The target is a four helix bundle protein from Gemmatimonas.

Target sequence: MQNPANLEVWRRSMDLAVELHRVARGIPGRSAPGLSAQLRRAVASIPANIAEGVGQPSPGLVAKHLAIAIASNFEVETHLLLAVRLCPSLGTCDEALDELRQLRRMLYALRTHYQRQSLSERTP

Starting binder sequence: SKKELLKLFEELYKEQAKELKKYIKESLNLGSKEEKDVVRKSAKHLKLIAETIAELEEEIEEEE

Predicted starting complex, target first:
């Protein structure tokens, strides 16, 4: 854990995962089969890949795990918007969507940081 | 509303497509399993989003 921003993005993604697990429990299985499980799996994958990345020995491997976290972040937004469309009783989830997008911007910046570091280490 | 939700899906499509293009350009080698998985998942989700947009557009048009 060499960059303080890694800890902040991890902590906030953990908080979002807890919140969206609660939201996912409100998705009726009969009206949206599998969506609750897919949302819960995708949102848990964000902090998991951040943690896996920061444990890697090279910045290139860190960047690769952050790319997976970014892909999972997009997957969460897809599933959340589908939940809003299919289950109006959930409301619009504006706060969770805003947090998800803020986390995505932080993940973009972190991945770029490690990608640049990886390229500079390849060339003395 | 359906119009508001349509706008959110359209914004998501644009951003995810842009990120996928950037990811492909920035990957030095798409031979790794993890990199191929990112591309495959992103393409699958872009298709789902496009289908959802088309459905919302039809529903809005039918209500008008």
């Amino acid at each position: 854990m060499q960059n303080p921003a890694n800890l902040e993005v991890w902590r906030r993604s953990m908080d979002l995962a807890v919140e969206l697990h609660r939201v996912a429990r409100g998705i009726p299985g009969r009206s949206a089969p599998g969506l609750s499980a897919q949302l819960r799996r995708a949102v848990a994958s964000i902090p998991a890949n951040i943690a896996e990345g920061v444990g890697q020995p090279s910045p290139g491997l860190v960047a690769k795990h952050l790319a997976i976290a970014i892909a999972s972040n997009f997957e969460v937004e897809t599933h959340l918007l589908l939940a809003v469309r299919l289950c109006p009783s959930l409301g619009t989830c504006d706060e969770a969507l805003d947090e998800l997008r803020q986390l995505r911007r932080m993940l973009y910046a972190l991945r770029t940081h490690y990608q640049r570091q990886s390229l500079s280490e390849r060339t003395p | 509303s359906k119009k508001e939700l349509l706008k959110l899906f359209e914004e998501l499509y644009k951003e995810q497509a842009k990120e996928l293009k950037k990811y492909i350009k920035e990957s030095l080698n798409l031979g790794s399993k993890e990199e191929k998985d990112v591309v495959r998942k992103s393409a699958k989700h872009l298709k789902l989003i496009a289908e959802t947009i088309a459905e919302l557009e039809e529903e809005i048009e039918e209500e008008e």

All structures and binding outcomes here are computed predictions, not measurements.

What happens when the binder's loop takes the mutation L28K? The variant scores above the starting design and becomes the running best. The binder's L28 only grazes the target's R122, and K28 makes no lasting contact with the target, so the contacts do not explain the gain. One possibility is that a charged side chain suits this loop better than a greasy one with little to cover.

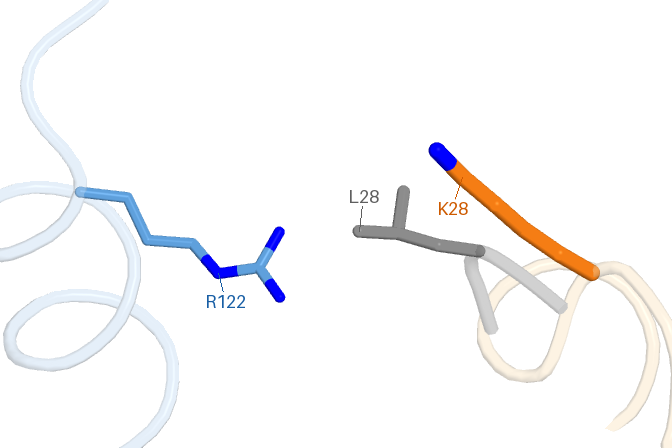
L28K near the target's R122, with the old side chain in gray, the new one in orange and the target residue in blue. In every panel, a dashed line is a polar contact in that particular model; the text follows the consensus of the predictions, so the two can differ.

How does the binder fare with E19F in helix 1 and D37K in helix 2? Predicted binding is improved, and both mutations are carried forward. The binder's E19 lies against the target's I70 and F74 and forms a salt bridge with its R111. F19 gives up that bridge, keeps I70 and F74, and also reaches the target's Y108, a hydrophobic and aromatic setting that plausibly suits a ring better than a carboxylate. On helix 2, D37 has no steady partner, whereas K37 rests against the target's I68.

The neighbors adjust too. The target's R111 now meets the binder's Y23, pairs with its E26, and is no longer close to the like charge of its K22. The binder's E34 also gains contact with the target's K64. Because the mutations arrive together, neither can be given the credit alone.

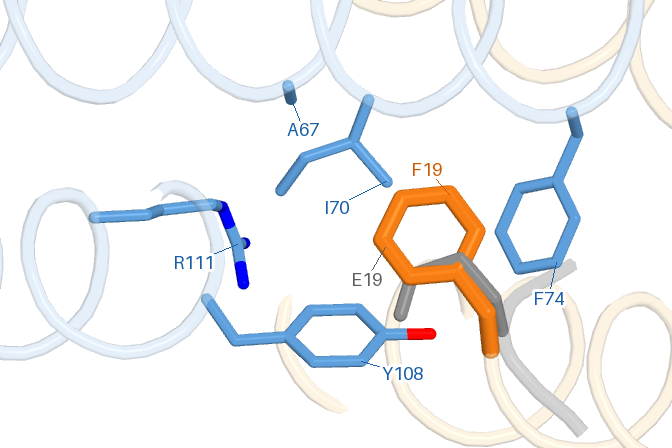
E19F with the target's A67, I70, F74, Y108 and R111.

What does L8F, early in helix 1, do? It scores below the running best, so L8 stays. Leucine and phenylalanine both lean on the target's L81, and the larger ring gains no new partner. Far along the interface, the binder's E34 loses touch with the target's H65. The rigid ring may shift how the binder sits, though the local contacts give no clear reason for the drop.

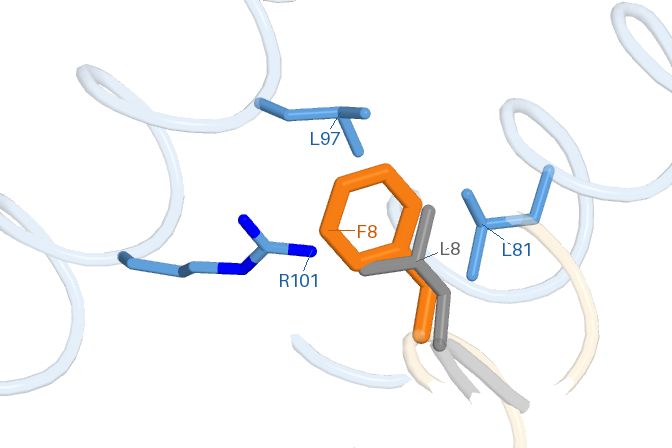
L8F with the target's L81, L97 and R101.

And if the mutation is Y23K, toward the other end of helix 1? Predicted binding is greatly reduced. The binder's Y23 lies against the target's A67 and R111, while K23 keeps neither contact and puts a positive charge near that arginine. The binder's F19 picks up the target's A71, but its E15 loses a hydrogen bond to the target's Y108, and its E34 comes away from the target's K64 and H65. The likely cost is the loss of a broad ring surface, perhaps compounded by charge repulsion.

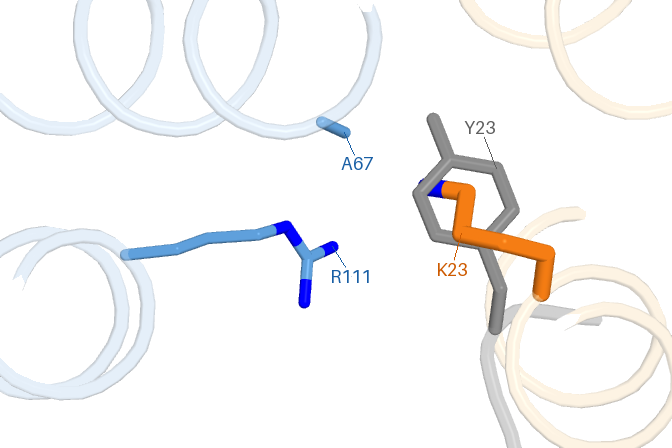
Y23K with the target's A67 and R111.

What comes of L12R, in the middle of helix 1? This variant scores far below the running best. The binder's L12 nestles among the target's F74, E77 and T78. An arginine might seem able to pair with E77, but the variant cannot be placed on the target with confidence, so its contacts are unknown. A reasonable inference is that a long, charged side chain fits poorly where a compact hydrophobic one is tucked between the two proteins.

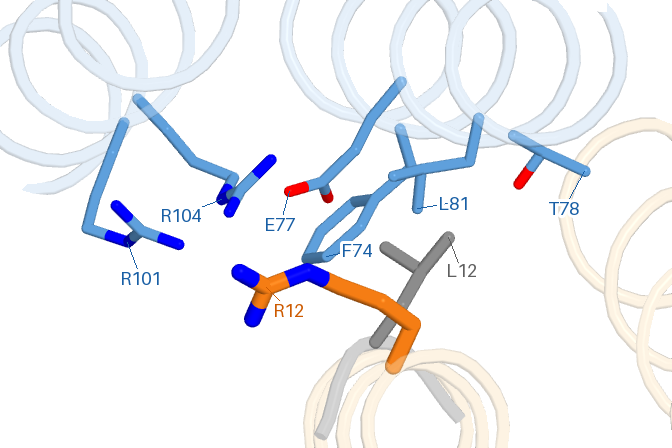
L12R with the target's F74, E77, T78, L81, R101 and R104.

Where does Y23K land when T52K, in helix 2, accompanies it? The pair scores far below the running best. Before the change, the binder's Y23 touches the target's A67 and R111, and its T52 touches the target's L82 and R85. Afterward the binder adopts a different pose, in which neither lysine holds a steady contact. Each mutation puts a positive charge at a position that faces a target arginine, which may disfavor the original arrangement. Y23K is very costly by itself, however, so the share due to T52K is unclear.

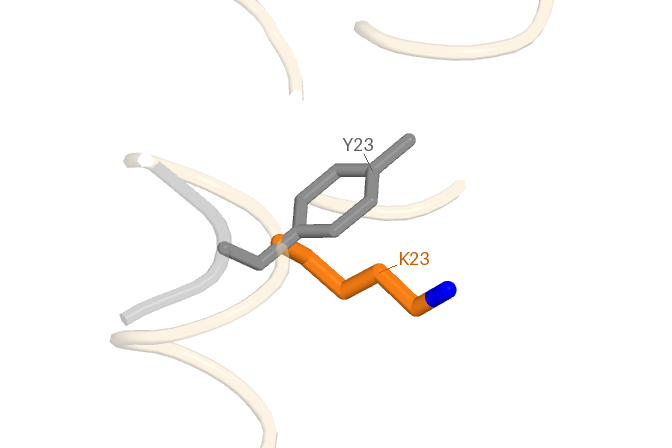
Y23K, with the old binder laid onto the new pose and no target residue near enough to draw.

What is the effect of F9Y, which adds just a hydroxyl to a ring in helix 1? Predicted binding is sharply reduced. The binder's F9 covers the target's L81 and L82. Y9 hydrogen bonds to the backbone of those residues and still rests on L81, but its packing against L82 is gone, as is that of the binder's L48. The hydroxyl seems to disturb a hydrophobic cluster, a reminder that a new hydrogen bond need not repay the packing it displaces.

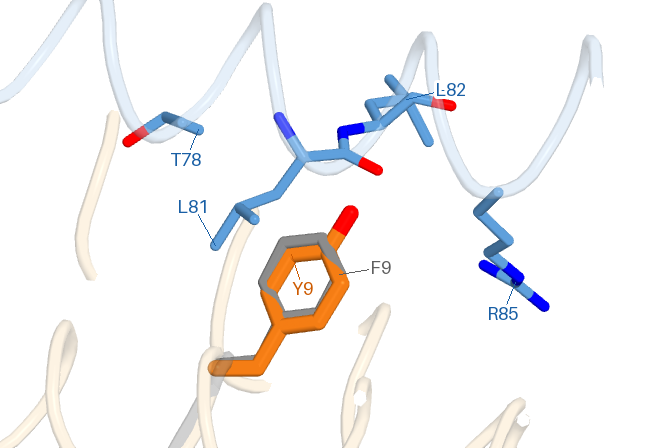
F9Y with the target's T78, L81, L82 and R85.

How does E15W, also in helix 1, compare with the running best? It scores below it. The binder's E15 lies against the target's F74, forms a salt bridge with R104 and hydrogen bonds to Y108. Tryptophan retains only the contact with F74. Its extra bulk apparently cannot replace the polar interactions that a carboxylate makes here.

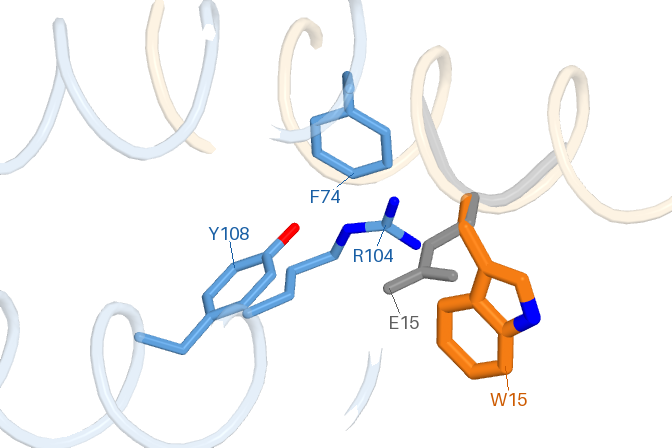
E15W with the target's F74, R104 and Y108.

What about reversing a charge near the start of helix 2, with E35K? Predicted binding is reduced. The binder's E35 only brushes the target's K64, and K35 has no stable contact, while the neighboring E34 loses the target's H65. Charges act over a distance, so an acid near K64 may be useful even with little direct contact, whereas a lysine would be repelled.

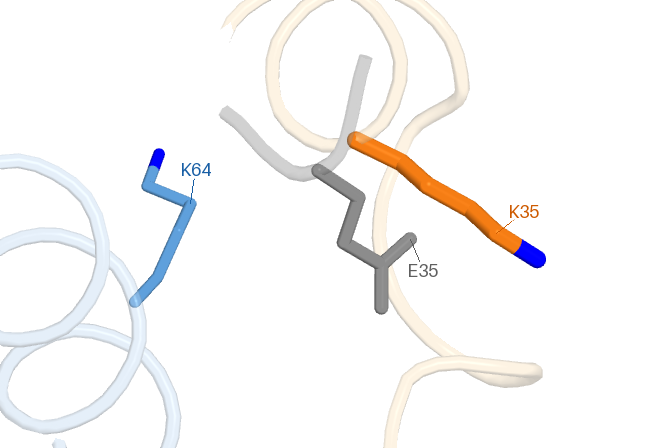
E35K with the target's K64.

Suppose helix 1 takes F19M: what follows? The variant scores far below the running best. Methionine still meets the target's F74 and Y108, but it lacks the contact that the binder's F19 makes with the target's I70. Both side chains are hydrophobic, so the difference probably lies in shape: a broad, rigid ring can span this patch in a way that a thin, flexible chain does not.

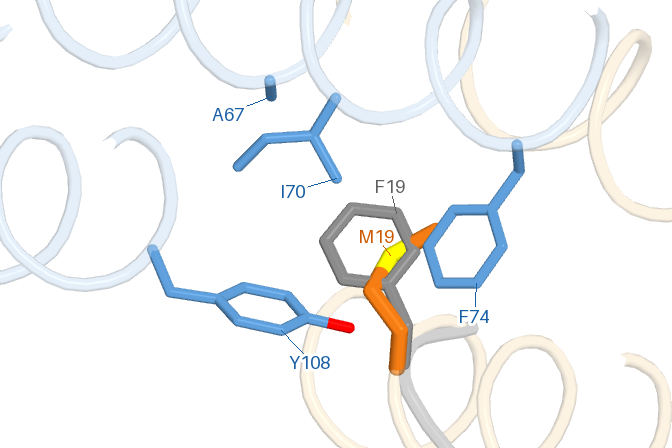
F19M with the target's A67, I70, F74 and Y108.

What if F19M comes with E34H, in helix 2? Predicted binding is reduced relative to the running best, though less severely than with F19M alone. The binder's M19 again misses the target's I70, and H34 touches the same target residues as E34, namely K64, H65 and I68. The comparison suggests that histidine offsets part of the loss, but the contacts do not show how, and E34H is not tested alone. Neither mutation is kept.

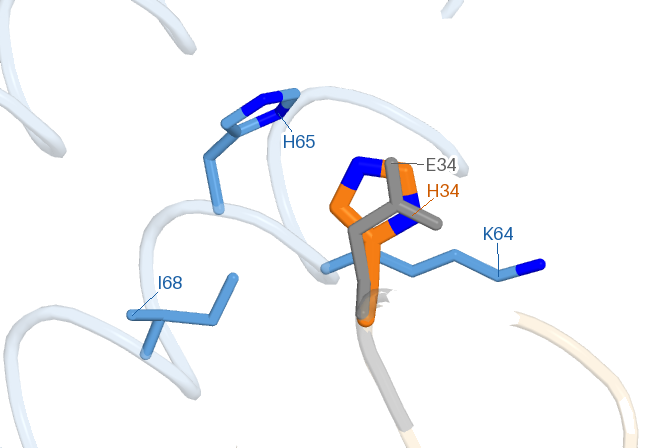
E34H with the target's K64, H65 and I68.

How do L5G in helix 1 and I49A in helix 2 fare together? They score far below the running best. The binder's L5 rests on the target's R85, and its I49 on the target's T78. With both shortened, the prediction gives no reliable placement of the binder, so there are no new contacts to compare. Both mutations remove hydrophobic surface, and glycine also tends to loosen a helix. Either or both could be responsible.

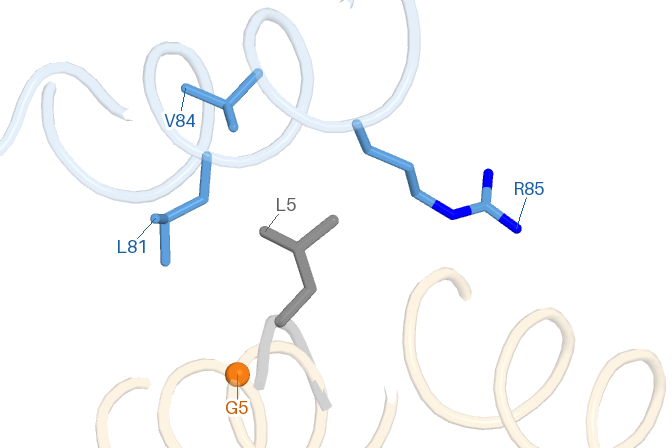
L5G, with the variant laid onto the earlier design's pose beside the target's L81, V84 and R85.

What does H45N do in the middle of helix 2? Predicted binding is improved, and this variant becomes the running best. The binder's H45 lies against the target's E75. N45 keeps that contact, adds packing and a hydrogen bond with the target's T78, and hydrogen bonds to the backbone of its F74. A helical turn away, the binder's K41 now settles against the target's I68 and E75 and hydrogen bonds to S72. The smaller amide appears to fit these polar groups better than the ring does, and may let this stretch of helix sit more snugly.

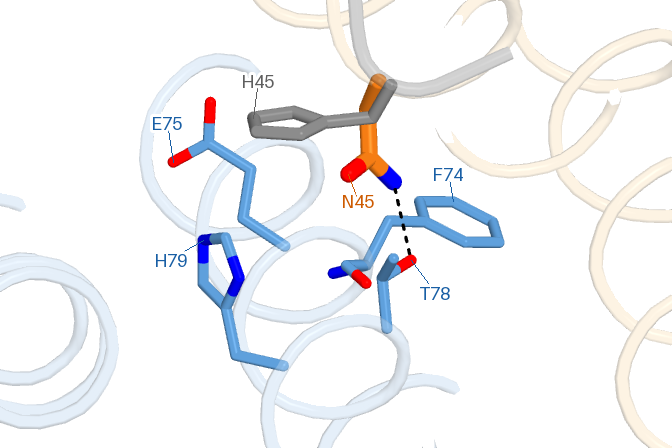
H45N with the target's F74, E75, T78 and H79.

Where does a variant with E15Q in helix 1 and L56Y in helix 2 stand? It scores below the new running best. The binder's Q15 still touches the target's F74 but has neither the salt bridge to R104 nor the hydrogen bond to Y108. Y56 leans on the target's R85 as L56 does, and the binder's L5 gains contact with the target's L81 and V84. Since E15W loses the same polar interactions, the missing carboxylate is a plausible cause, although the part played by L56Y cannot be separated out.

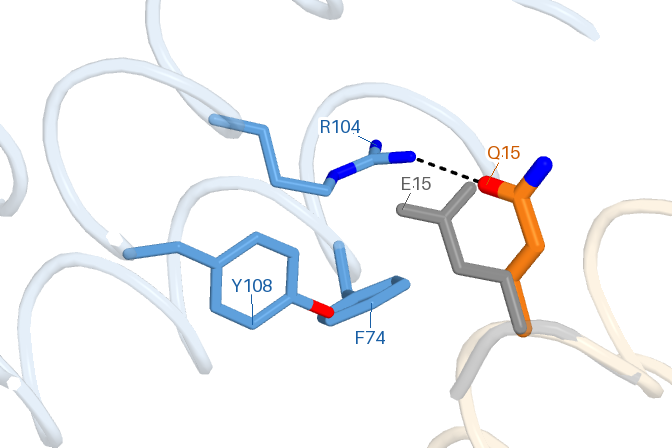
E15Q with the target's F74, R104 and Y108.

What results from F19S together with N45H, which puts histidine back in helix 2? Predicted binding is greatly reduced. The binder's small, polar S19 stays in touch with the target's F74 and Y108 but does not reach I70. H45 retains the target's E75 while giving up T78 and the hydrogen bond to the F74 backbone, and the binder's K41 loses its hold on the target's I68 and S72. Other variants favor both F19 and N45, so each mutation probably contributes.

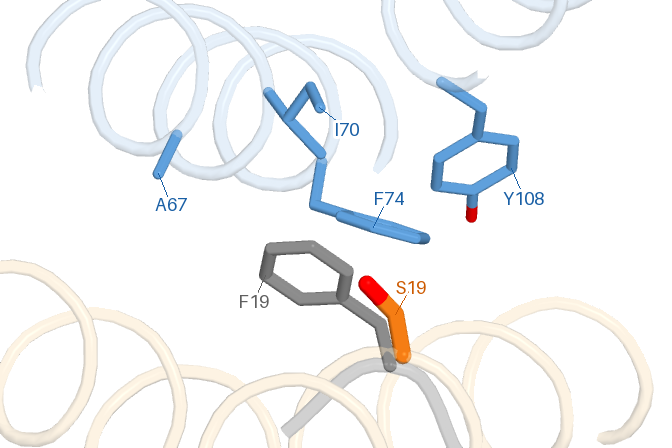
F19S with the target's A67, I70, F74 and Y108.

And E34N with K41A, both in helix 2? This combination scores below the running best. The binder's N34 keeps the target's I68 but loses K64, which the binder's E35 also stops touching. The binder's K41 stretches along the target's I68, A71, S72 and E75, with a hydrogen bond to S72 and a salt bridge to E75, whereas alanine only skims A71 and E75. Lysine seems to serve through both its long carbon chain and its charged tip, but this variant cannot divide the loss between the two mutations.

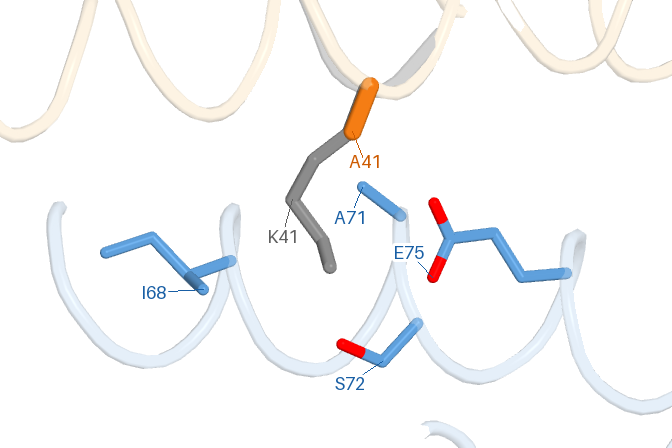
K41A with the target's I68, A71, S72 and E75.

How does the design respond to V38D, in helix 2? Predicted binding is reduced. The binder's V38 sits against the target's A67 and I68, while aspartate makes only glancing contact with I68. The binder's F19 gains the target's A67 and R111, but its Y23 loses R111, and its E34 loses the target's K64 and I68. A carboxylate is costly to pull out of water, and this nonpolar spot probably offers it nothing in return.

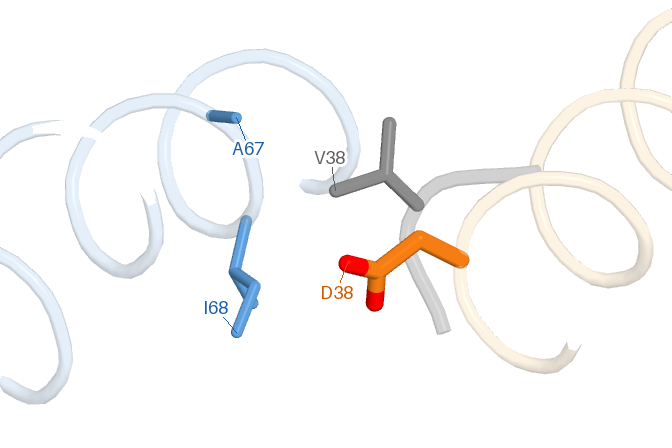
V38D with the target's A67 and I68.

What happens when F19M is paired with E55D, late in helix 2? The variant scores far below the running best. Once more the binder's M19 holds the target's F74 and Y108 without I70. The binder's E55 forms a salt bridge with the target's R85, which D55, shorter by one carbon, hardly reaches. Added packing between the binder's E15 and the target's R104 does not make up the difference. F19M alone causes a large drop, so the cost of shortening the acid remains uncertain.

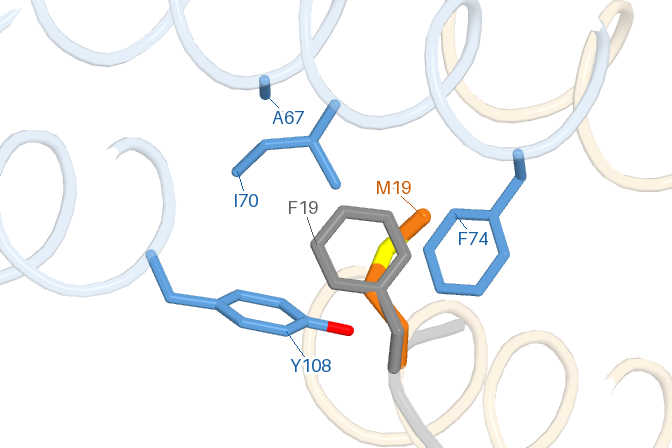
F19M with the target's A67, I70, F74 and Y108.

The best design overall carries L28K, E19F, D37K and H45N. It scores far above the starting design, and its interface is predicted with confidence.

Final binder sequence: SKKELLKLFEELYKEQAKFLKKYIKESKNLGSKEEKKVVRKSAKNLKLIAETIAELEEEIEEEE

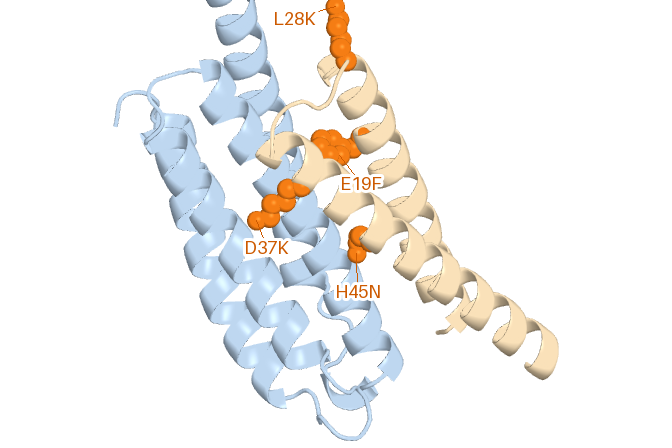
The whole final complex, with the target in pale blue, the binder in pale orange and the side chains that differ from the start as orange spheres.

So what does this target want from a binder? Along helix 1, the predictions favor hydrophobic side chains of particular shapes: phenylalanine at position 9 against the target's L81 and L82, leucine at 12 against its F74, E77 and T78, phenylalanine at 19 across its I70, F74 and Y108, and tyrosine at 23 against its A67 and R111. A single mutation at each of these greatly reduces predicted binding. Leucine is also preferred to phenylalanine at position 8, and position 15 favors a glutamate that can reach the target's R104 and Y108.

Along helix 2, the predictions favor a small nonpolar side chain at position 38, facing the target's A67 and I68, and an asparagine at 45 that hydrogen bonds to the target's T78 and F74 backbone. The favored design also matches charge to charge, with the binder's K41 at the target's E75, its E34 and E35 near the target's K64, and its E55 and E59 at the target's R85. Of these, only E35 is tested alone, and the support for hydrophobic bulk at binder positions 5 and 49 likewise comes from a paired change.

The predictions disfavor charges or hydroxyls in the hydrophobic contacts, positive side chains beside the target's R111 or K64, and substitutions that shorten a side chain's reach across its patch. Larger is not automatically better either: what they favor is a side chain whose shape and polarity both match the part of the target it faces.